Student: Which surface does this nanobody cover on its target, a putative beta-lactamase-inhibitor-like, PepSY-like protein from Bacteroidota?

Target: MKKQILYIAALGLFTFSNAQDLYPNQVPSVILNEFNSRFPNASDVEWEMKGALYNVEFETGWDRDHEVWYDPEGKIVRQKDEITAKELPEAVSQTIKTKFKGYRIDDVERISDKGETVYKVEVNSLLKDDWDLVLNDKGELLSQTPD

Starting nanobody, numbered sequentially: QVQLVESGGGLVQAGGSLRLSCAASGRTSSLLYMGWFRQAQGKEREFVATIHLILEKPYYTNSVKGRFTISRDDATNTVYLQMNSLKPEDTAIYYCAAKGLSSYGGYDPEGGYDYWGQGTQVTVSS

Predicted complex (target, then binder):
């Protein structure tokens, strides 16, 4: 039984899902060449069609998760990277230190979309609610929501 | 700057289902929330559901919890409202709405919406 046939049928049953798993040979060469050049140390690479975009999920280093969206011409239009607190811009780190005293930074994700970069930062405390924060690269707090 | 186009409205019998779509175009990278409001004839517009586009967290008004589901297509700047177990009281014009990263009051998922669609009619007959 072919996995792709069952997957396509399941997608049809759930309607409006644009996701479709891809083998690497179904990915345009311009995209594969760009990906392999930019991320030569990627592991656990999984390709998928999401609407008109080619989506790739992969890991680097010690389980650092990444997700990249390519247009059909091989340009990156969105990227999500798991990063460490040390990799935050100083302005972002300073805002968290100042406004969230007593909180520890837990998870950090850098999100780039069409030239704009934001940071999703999870902070936690022993005595207070955990927060999901969104900050821009200048350290402005854009969103704060309970975890 | 941002245009919102709704689709998927129509006439359905009570207990039925509809799925609304809202496609955003223009400067969509600045959006923080996208969601749905509705206005029944003779009533004020009310919040229905929204999703935080970065955190992917949904929020619902109490009367639709468990019946309506908001979701987002990562690739296409499109949000969906799946409406199940529809009741005559759900009859309204449904408006897509969005607010951006620069909107003050960004912690309130229900308020401060800057961009609005033209609306799509949902009619639930008994």
């Amino acid at each position: 039984m072919k996995k792709q046939i069952l997957y396509i049928a399941a997608l049809g049953l759930f309607t409006f899902s644009n996701a479709q798993d891809l083998y690497p040979n179904q990915v345009p060469s311009v995209i594969l060449n760009e990906f392999n050049s930019r991320f030569p140390n990627a592991s656990d690479v999984e390709w998928e069609m999401k609407g008109a975009l080619y989506n790739v999920e992969f890991e680097t280093g010690w389980d650092r998760d990444h997700e990249v969206w390519y247009d059909p011409e091989g340009k990156i239009v969105r990227q999500k990277d798991e990063i460490t607190a040390k990799e935050l811009p100083e302005a972002v780190s300073q805002t968290i230190k100042t406004k969230f005293k007593g909180y520890r930074i837990d998870d950090v994700e850098r999100i780039s979309d069409k030239g704009e970069t934001v940071y999703k930062v999870e902070v936690n405390s022993l005595l207070k609610d955990d927060w999901d924060l969104v900050l821009n690269d200048k350290g402005e707090l854009l969103s704060q929501t309970p975890d | 700057q941002v245009q919102l186009v709704e689709s998927g409205g129509g006439l359905v019998q009570a207990g039925g289902s509809l799925r609304l779509s809202c496609a955003a175009s223009g400067r969509t990278s600045s959006l923080l929330y996208m969601g749905w409001f509705r206005q029944a004839q003779g009533k004020e517009r009310e919040f229905v559901a929204t999703i935080h586009l970065i955190l992917e967290k949904p929020y619902y008004t109490n009367s639709v919890k468990g019946r309506f589901t908001i979701s987002r297509d990562d690739a296409t700047n499109t949000v969906y409202l799946q409406m199940n177990s529809l009741k005559p009281e759900d009859t309204a014009i449904y408006y897509c709405a969005a607010k951006g990263l620069s909107s003050y009051g960004g912690y309130d998922p229900e308020g401060g919406y800057d961009y609005w669609g033209q609306g799509t009619q949902v009619t639930v007959s008994s």

Tutor: Mostly strands, with hydrophobic V118, V134 and L142 among charged and polar neighbors. All structures and binding effects here are computed, not measured.

Student: Each mutation is in the binder. CDR2's K57 salt-bridges target D132 and hydrogen-bonds P146's backbone. Is K57->Y beneficial, detrimental or neutral?

Tutor: Highly detrimental, by prediction, and no reliable pose emerges. Tyrosine probably cannot replace the positive charge facing D132.

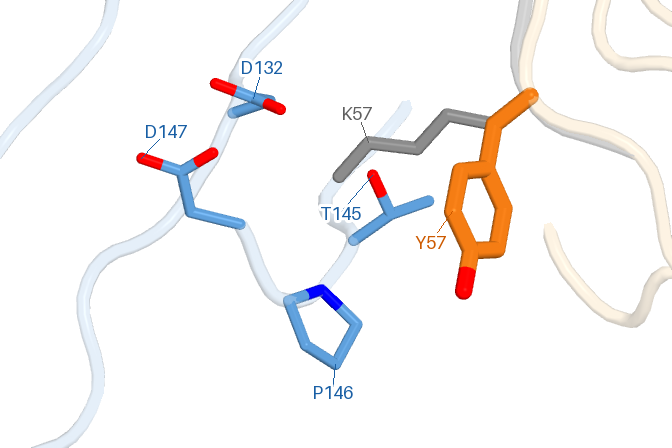
K57->Y (old side chain gray, new orange), overlaid on the earlier pose near target D132 and P146 (blue). Throughout, dashed lines are the polar contacts of just the one model drawn; some don't hold up in repeat predictions, and the text doesn't count them.

Student: CDR1's S29 grazes target E116, while binder E56 pairs with target K80. Is binding worse or better with S29->Y, E56->Q and K57->V?

Tutor: Predicted to be far worse, again without a dependable pose. Removing two salt bridges is a plausible cause.

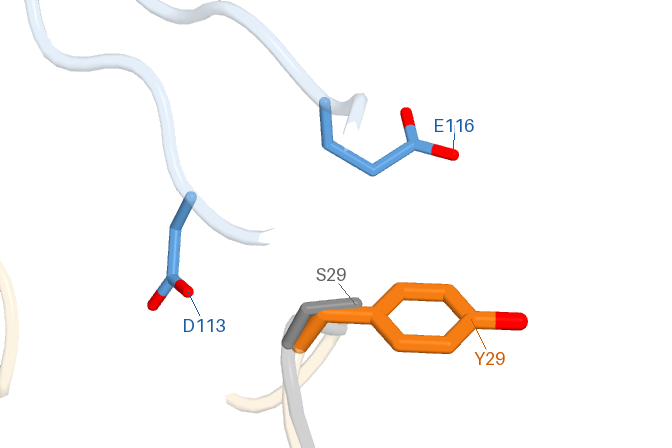
S29->Y, overlaid on the earlier pose near target D113 and E116.

Student: In CDR3, S103 has no steady partner and G106 brushes target L142 and S143. What do S103->R and G106->Y do to affinity?

Tutor: They raise predicted affinity, making this the incumbent, the best so far and the base for further mutations. Y106 hydrogen-bonds target L141's backbone and lies against L142, S143 and Q144, plausibly filling space glycine leaves empty. R103 finds no partner, though neither mutation is isolated.

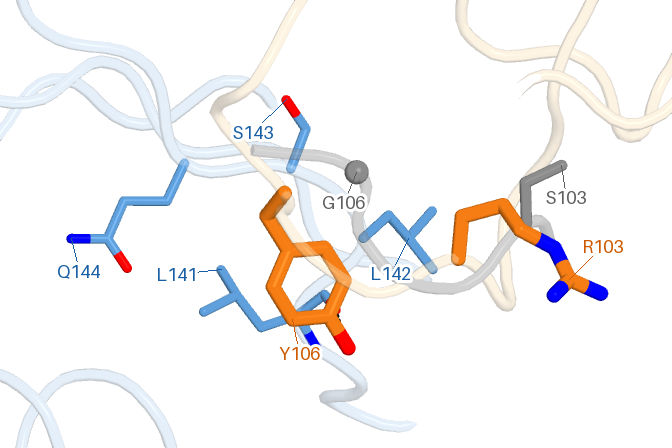
G106->Y and S103->R, with target L141 through Q144.

Student: CDR1's T28 and S30 and CDR3's G105 lack stable contacts. Is the design with T28->P, S30->F and G105->W stronger or weaker?

Tutor: Stronger in the model, so all three carry forward. The pose shifts, shedding some contacts. P28 skims target E116, F30 rests on D113, E116, T117 and V118, and W105 bonds backbone to backbone with Q144. Either new attachment could help.

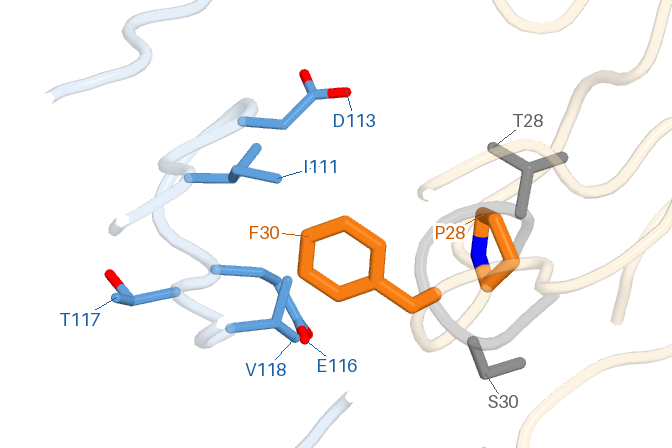
S30->F and T28->P, with target D113, E116, T117 and V118.

Student: In CDR2, H52 hydrogen-bonds target S143, and L55 sits against K120, D132 and T145. Do H52->Q, L55->Y and K57->T affect binding at all?

Tutor: Yes, they weaken predicted binding. Y55 gains contacts, including hydrogen bonds to the target backbone, but Q52 loses the S143 bond and T57 has no steady partner. Those losses apparently outweigh the gains.

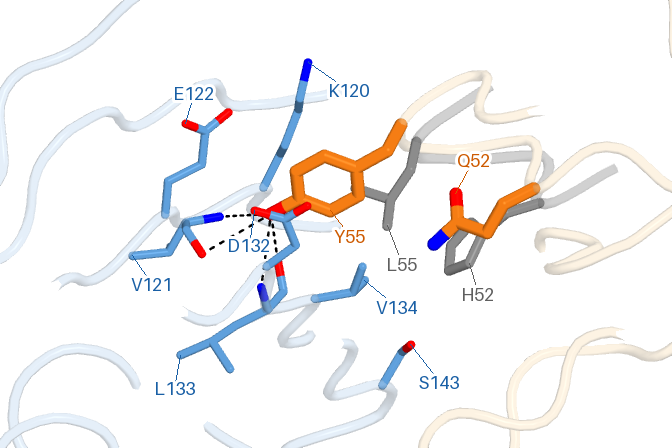
L55->Y and H52->Q, with target K120, D132, V134 and S143.

Student: Binder L32 grazes target L142, L101 presses against it, and Y107 shares a backbone bond with Q144 while covering T145 and P146. True or false: L32->Y, L101->V and Y107->R cost binding.

Tutor: True, the computed loss is large. Y32 and V101 both contact L142, but the pose moves, R107 hardly reaches Q144, and W105's backbone bond disappears. CDR3's hold on that strand seems disrupted.

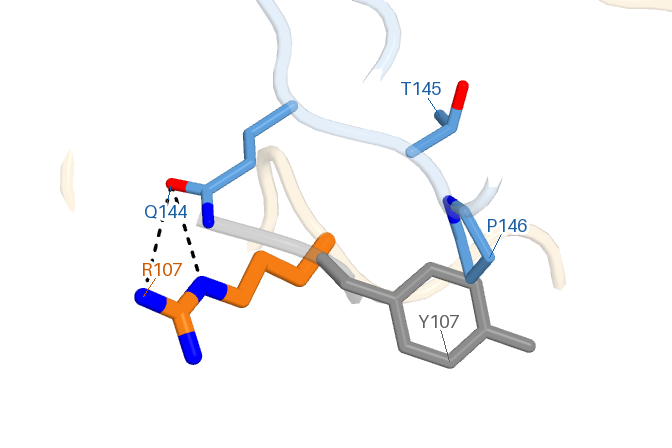
Y107->R, with target Q144, T145 and P146.

Student: How would you label H52->N, at the residue bonded to target S143?

Tutor: Detrimental, as modelled. N52 only brushes S143 and T145, and binder W105 loses its bond to Q144. Asparagine may substitute poorly for the ring.

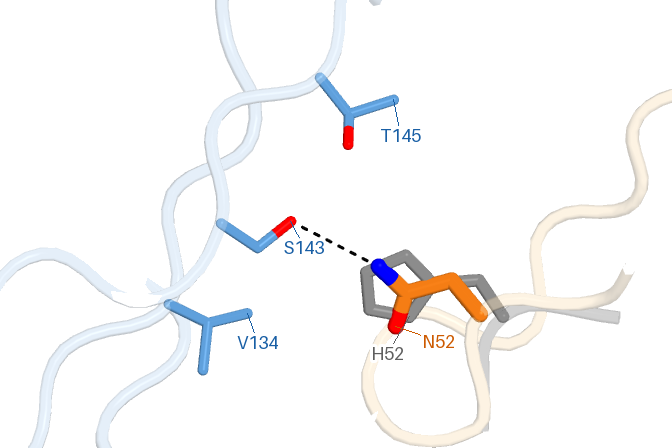
H52->N, with target V134, S143 and T145.

Student: W105 has that backbone bond to target Q144. Worse or better with W105->Y?

Tutor: Predicted to be better, and it becomes the incumbent. Y105 bonds to the backbones of both L142 and Q144. The smaller ring may let CDR3 settle along the strand.

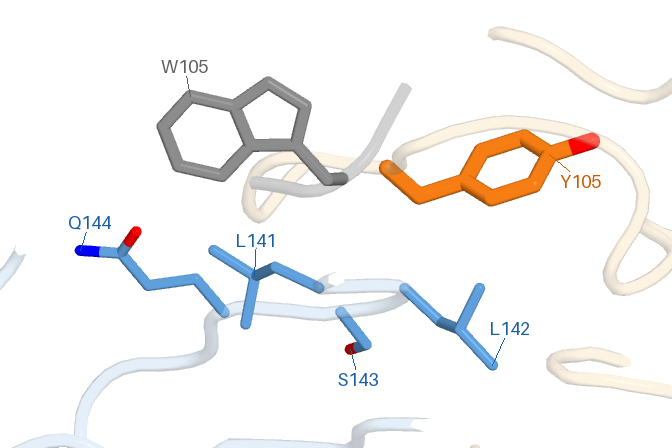
W105->Y, with target L141 through Q144.

Student: Binder S29 skims target K114 and E116, I54 contacts V134, and L101 contacts L142. What happens to affinity with S29->W, I54->L and L101->F?

Tutor: Predicted affinity falls sharply. L54 and F101 keep their partners, and W29 leans on E116, but F30 loses its patch. The tryptophan may crowd it out.

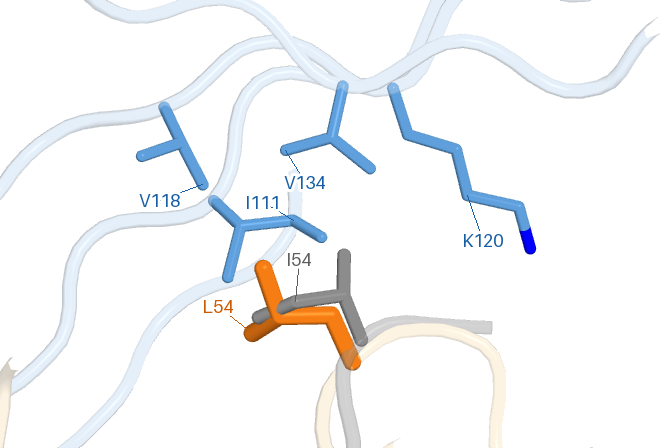
I54->L, with target V118 and V134.

Student: F30 covers target D113, E116 and V118, while Y107 holds Q144 through P146. Stronger or weaker with F30->G and Y107->N?

Tutor: Much weaker, the model suggests. N107 preserves those contacts, whereas G30 makes none that last, so the missing phenylalanine is the likelier cause.

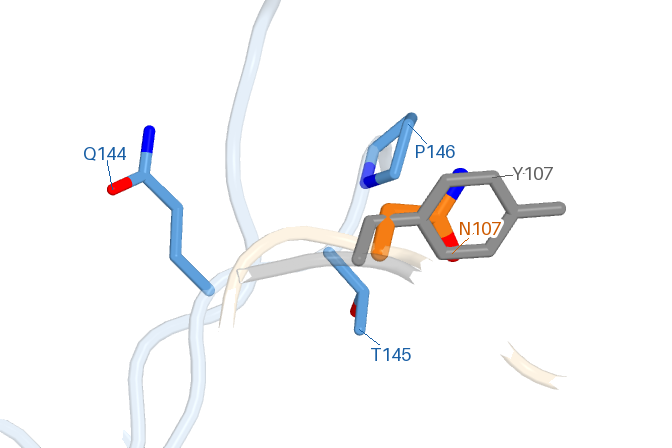
Y107->N, with target Q144, T145 and P146.

Student: CDR1's Y33 just reaches target T145, and H52 bonds to S143. Do Y33->A and H52->N change binding?

Tutor: Yes, it is expected to weaken. A33 loses touch, N52 merely grazes S143 and T145, and binder Y104 and Y105 lose contacts with Q144. The earlier result makes H52->N the main suspect.

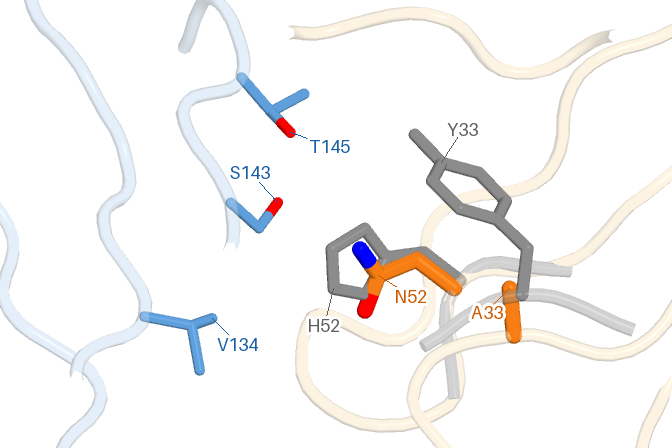
H52->N and Y33->A, with target S143 and T145.

Student: True or false: H52->N alone, opposite target S143, costs the present incumbent binding.

Tutor: True, with a large predicted drop. N52 does hydrogen-bond S143 here, yet binder Y104 releases L141, L142 and Q144. The bond alone seems insufficient, so histidine's shape may matter.

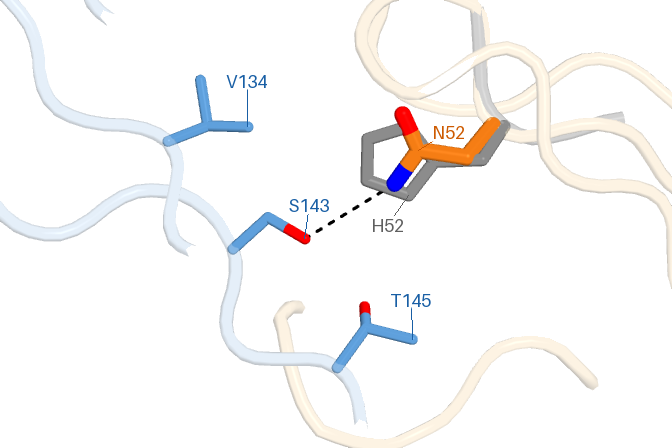
H52->N, with target V134, S143 and T145.

Student: F30 lies on its patch around target V118, and E56 pairs with K80. Which label fits F30->K with E56->D?

Tutor: Strongly detrimental, by prediction. D56 bridges both R78 and K80, but K30 finds no steady partner despite the patch's acidic residues. That surface seems to prefer a broad ring.

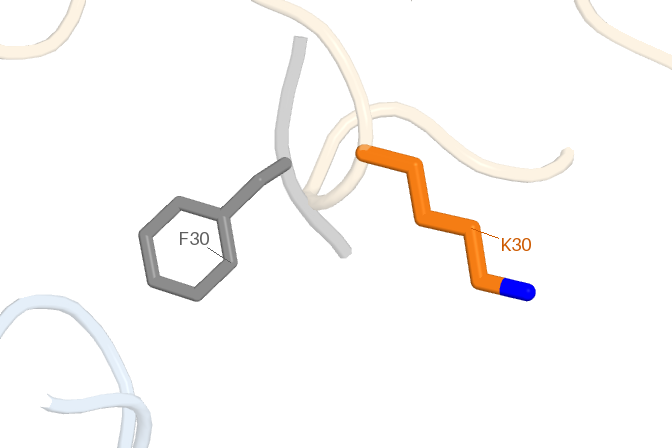
F30->K, with the old binder overlaid on the new pose and no target residue near enough to draw.

Student: Is binding worse or better with just Y33->A, at the residue grazing target T145?

Tutor: Neither; predicted binding is about unchanged, and the incumbent stays. A33 makes no steady contact, suggesting the ring contributes little. Y104 lets go here too, so its release cannot by itself explain other losses.

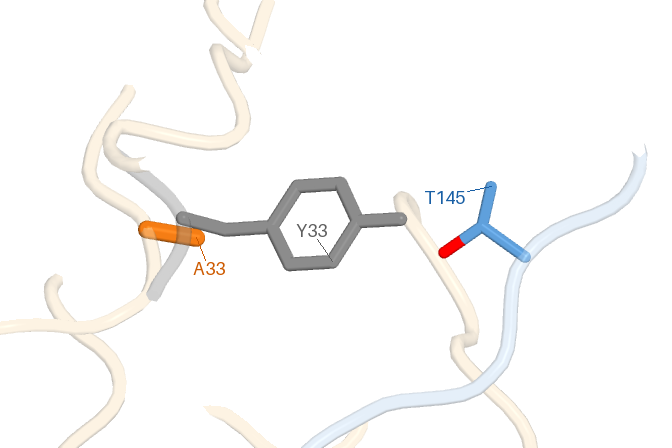
Y33->A, with target T145.

Student: With H52 on target S143 and I54 on V134, what do H52->N and I54->V do to affinity?

Tutor: They greatly reduce computed affinity. Both keep their partners, so those contacts don't explain it, though H52->N alone fares similarly.

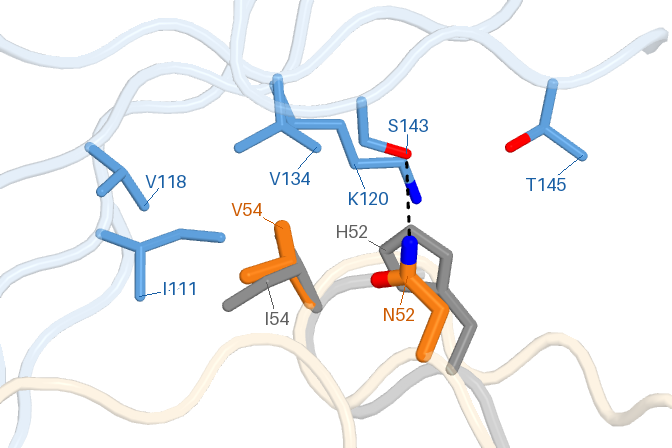
I54->V and H52->N, with target V134 and S143.

Student: L55 touches target K120, D132 and T145. CDR3's Y104 lies along L141 and L142 and hydrogen-bonds Q144. Stronger or weaker with L55->Q and Y104->R?

Tutor: Weaker, as modelled. Q55 retains only K120, R104 has no steady partner, and Y105 loses both backbone bonds. The more polar side chains probably pack less well.

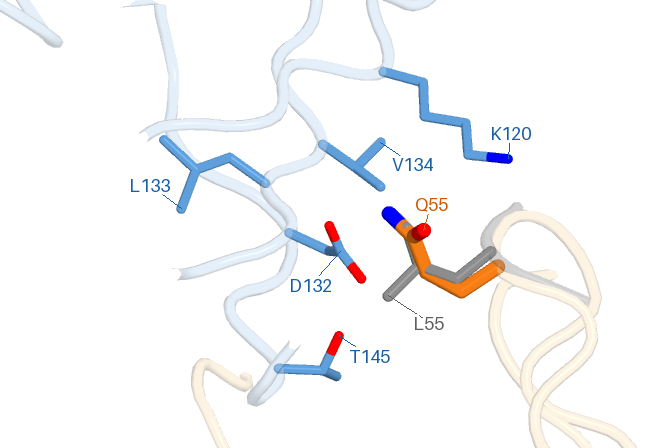
L55->Q, with target K120, D132 and T145.

Student: CDR3's P109 has no lasting contact. Does P109->R, combined with H52->N and I54->V opposite target S143 and V134, affect binding?

Tutor: Yes, the trio weakens predicted binding. N52 and V54 keep their partners and R109 finds none. The drop is milder than without R109, for no clear reason in the contacts.

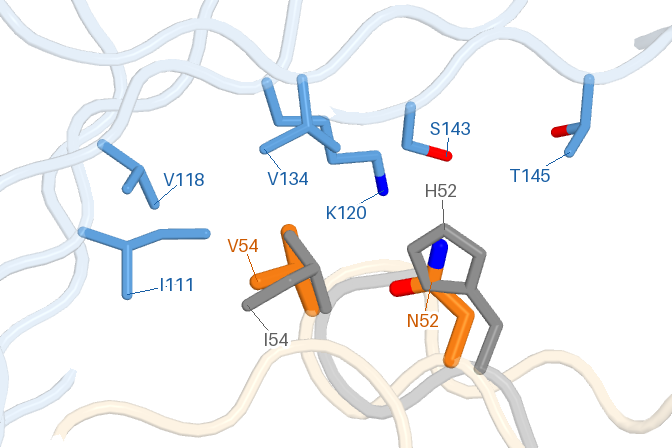
I54->V and H52->N, with target V134 and S143.

Student: True or false: H52->L, at the S143 contact, costs binding.

Tutor: True, the predicted loss is large. Leucine's side chain cannot hydrogen-bond and scarcely meets S143. The pose shifts, and binder I54 leaves V134, suggesting histidine helps position CDR2.

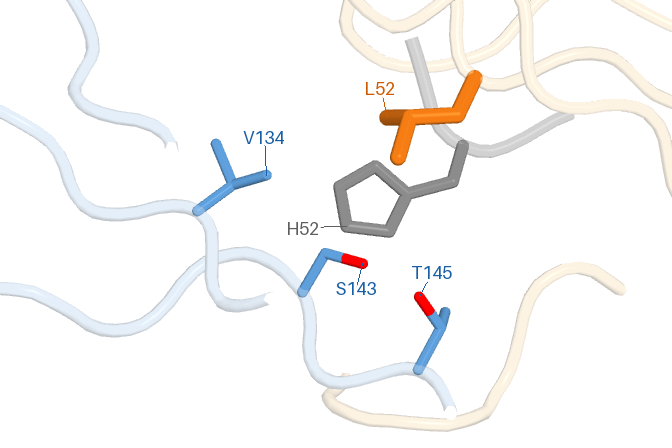
H52->L, with target V134, S143 and T145.

Student: Which design is best overall?

Tutor: The one carrying T28->P, S30->F, S103->R, G105->Y and G106->Y. It has a confidently modelled interface and is predicted to bind far better than the start.

Its sequence: QVQLVESGGGLVQAGGSLRLSCAASGRPSFLLYMGWFRQAQGKEREFVATIHLILEKPYYTNSVKGRFTISRDDATNTVYLQMNSLKPEDTAIYYCAAKGLSRYYYYDPEGGYDYWGQGTQVTVSS

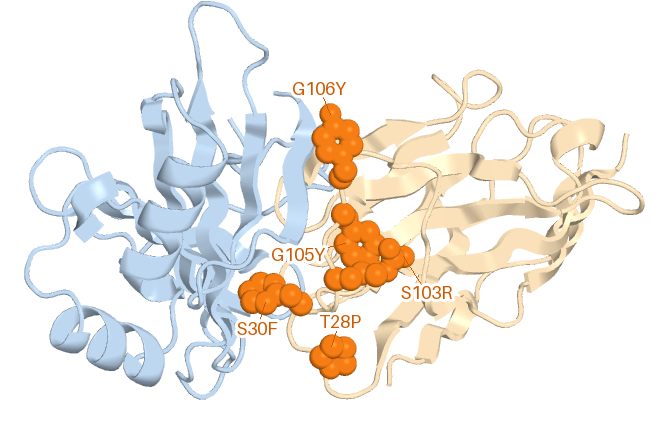
The final complex, with the target pale blue, the binder pale orange and mutated side chains as orange spheres.

Student: So what does this target want from a binder?

Tutor: The predictions favor tyrosines at binder 104 through 107, following target L141 through P146, with backbone hydrogen bonds from 105 and 107. They favor phenylalanine at 30 over target D113, E116 and V118, histidine at 52 facing S143, and aliphatic side chains at 54, 55 and 101 against V134, K120 and L142 respectively. Lysine at 57 suits target D132 and D147, and an acid at 56 suits K80. Much of this rests on combined mutations.

They disfavor replacing binder H52, even with a residue that keeps its hydrogen bond, removing K57's charge, or losing the ring at 30. At 105, tyrosine is preferred to bulkier tryptophan.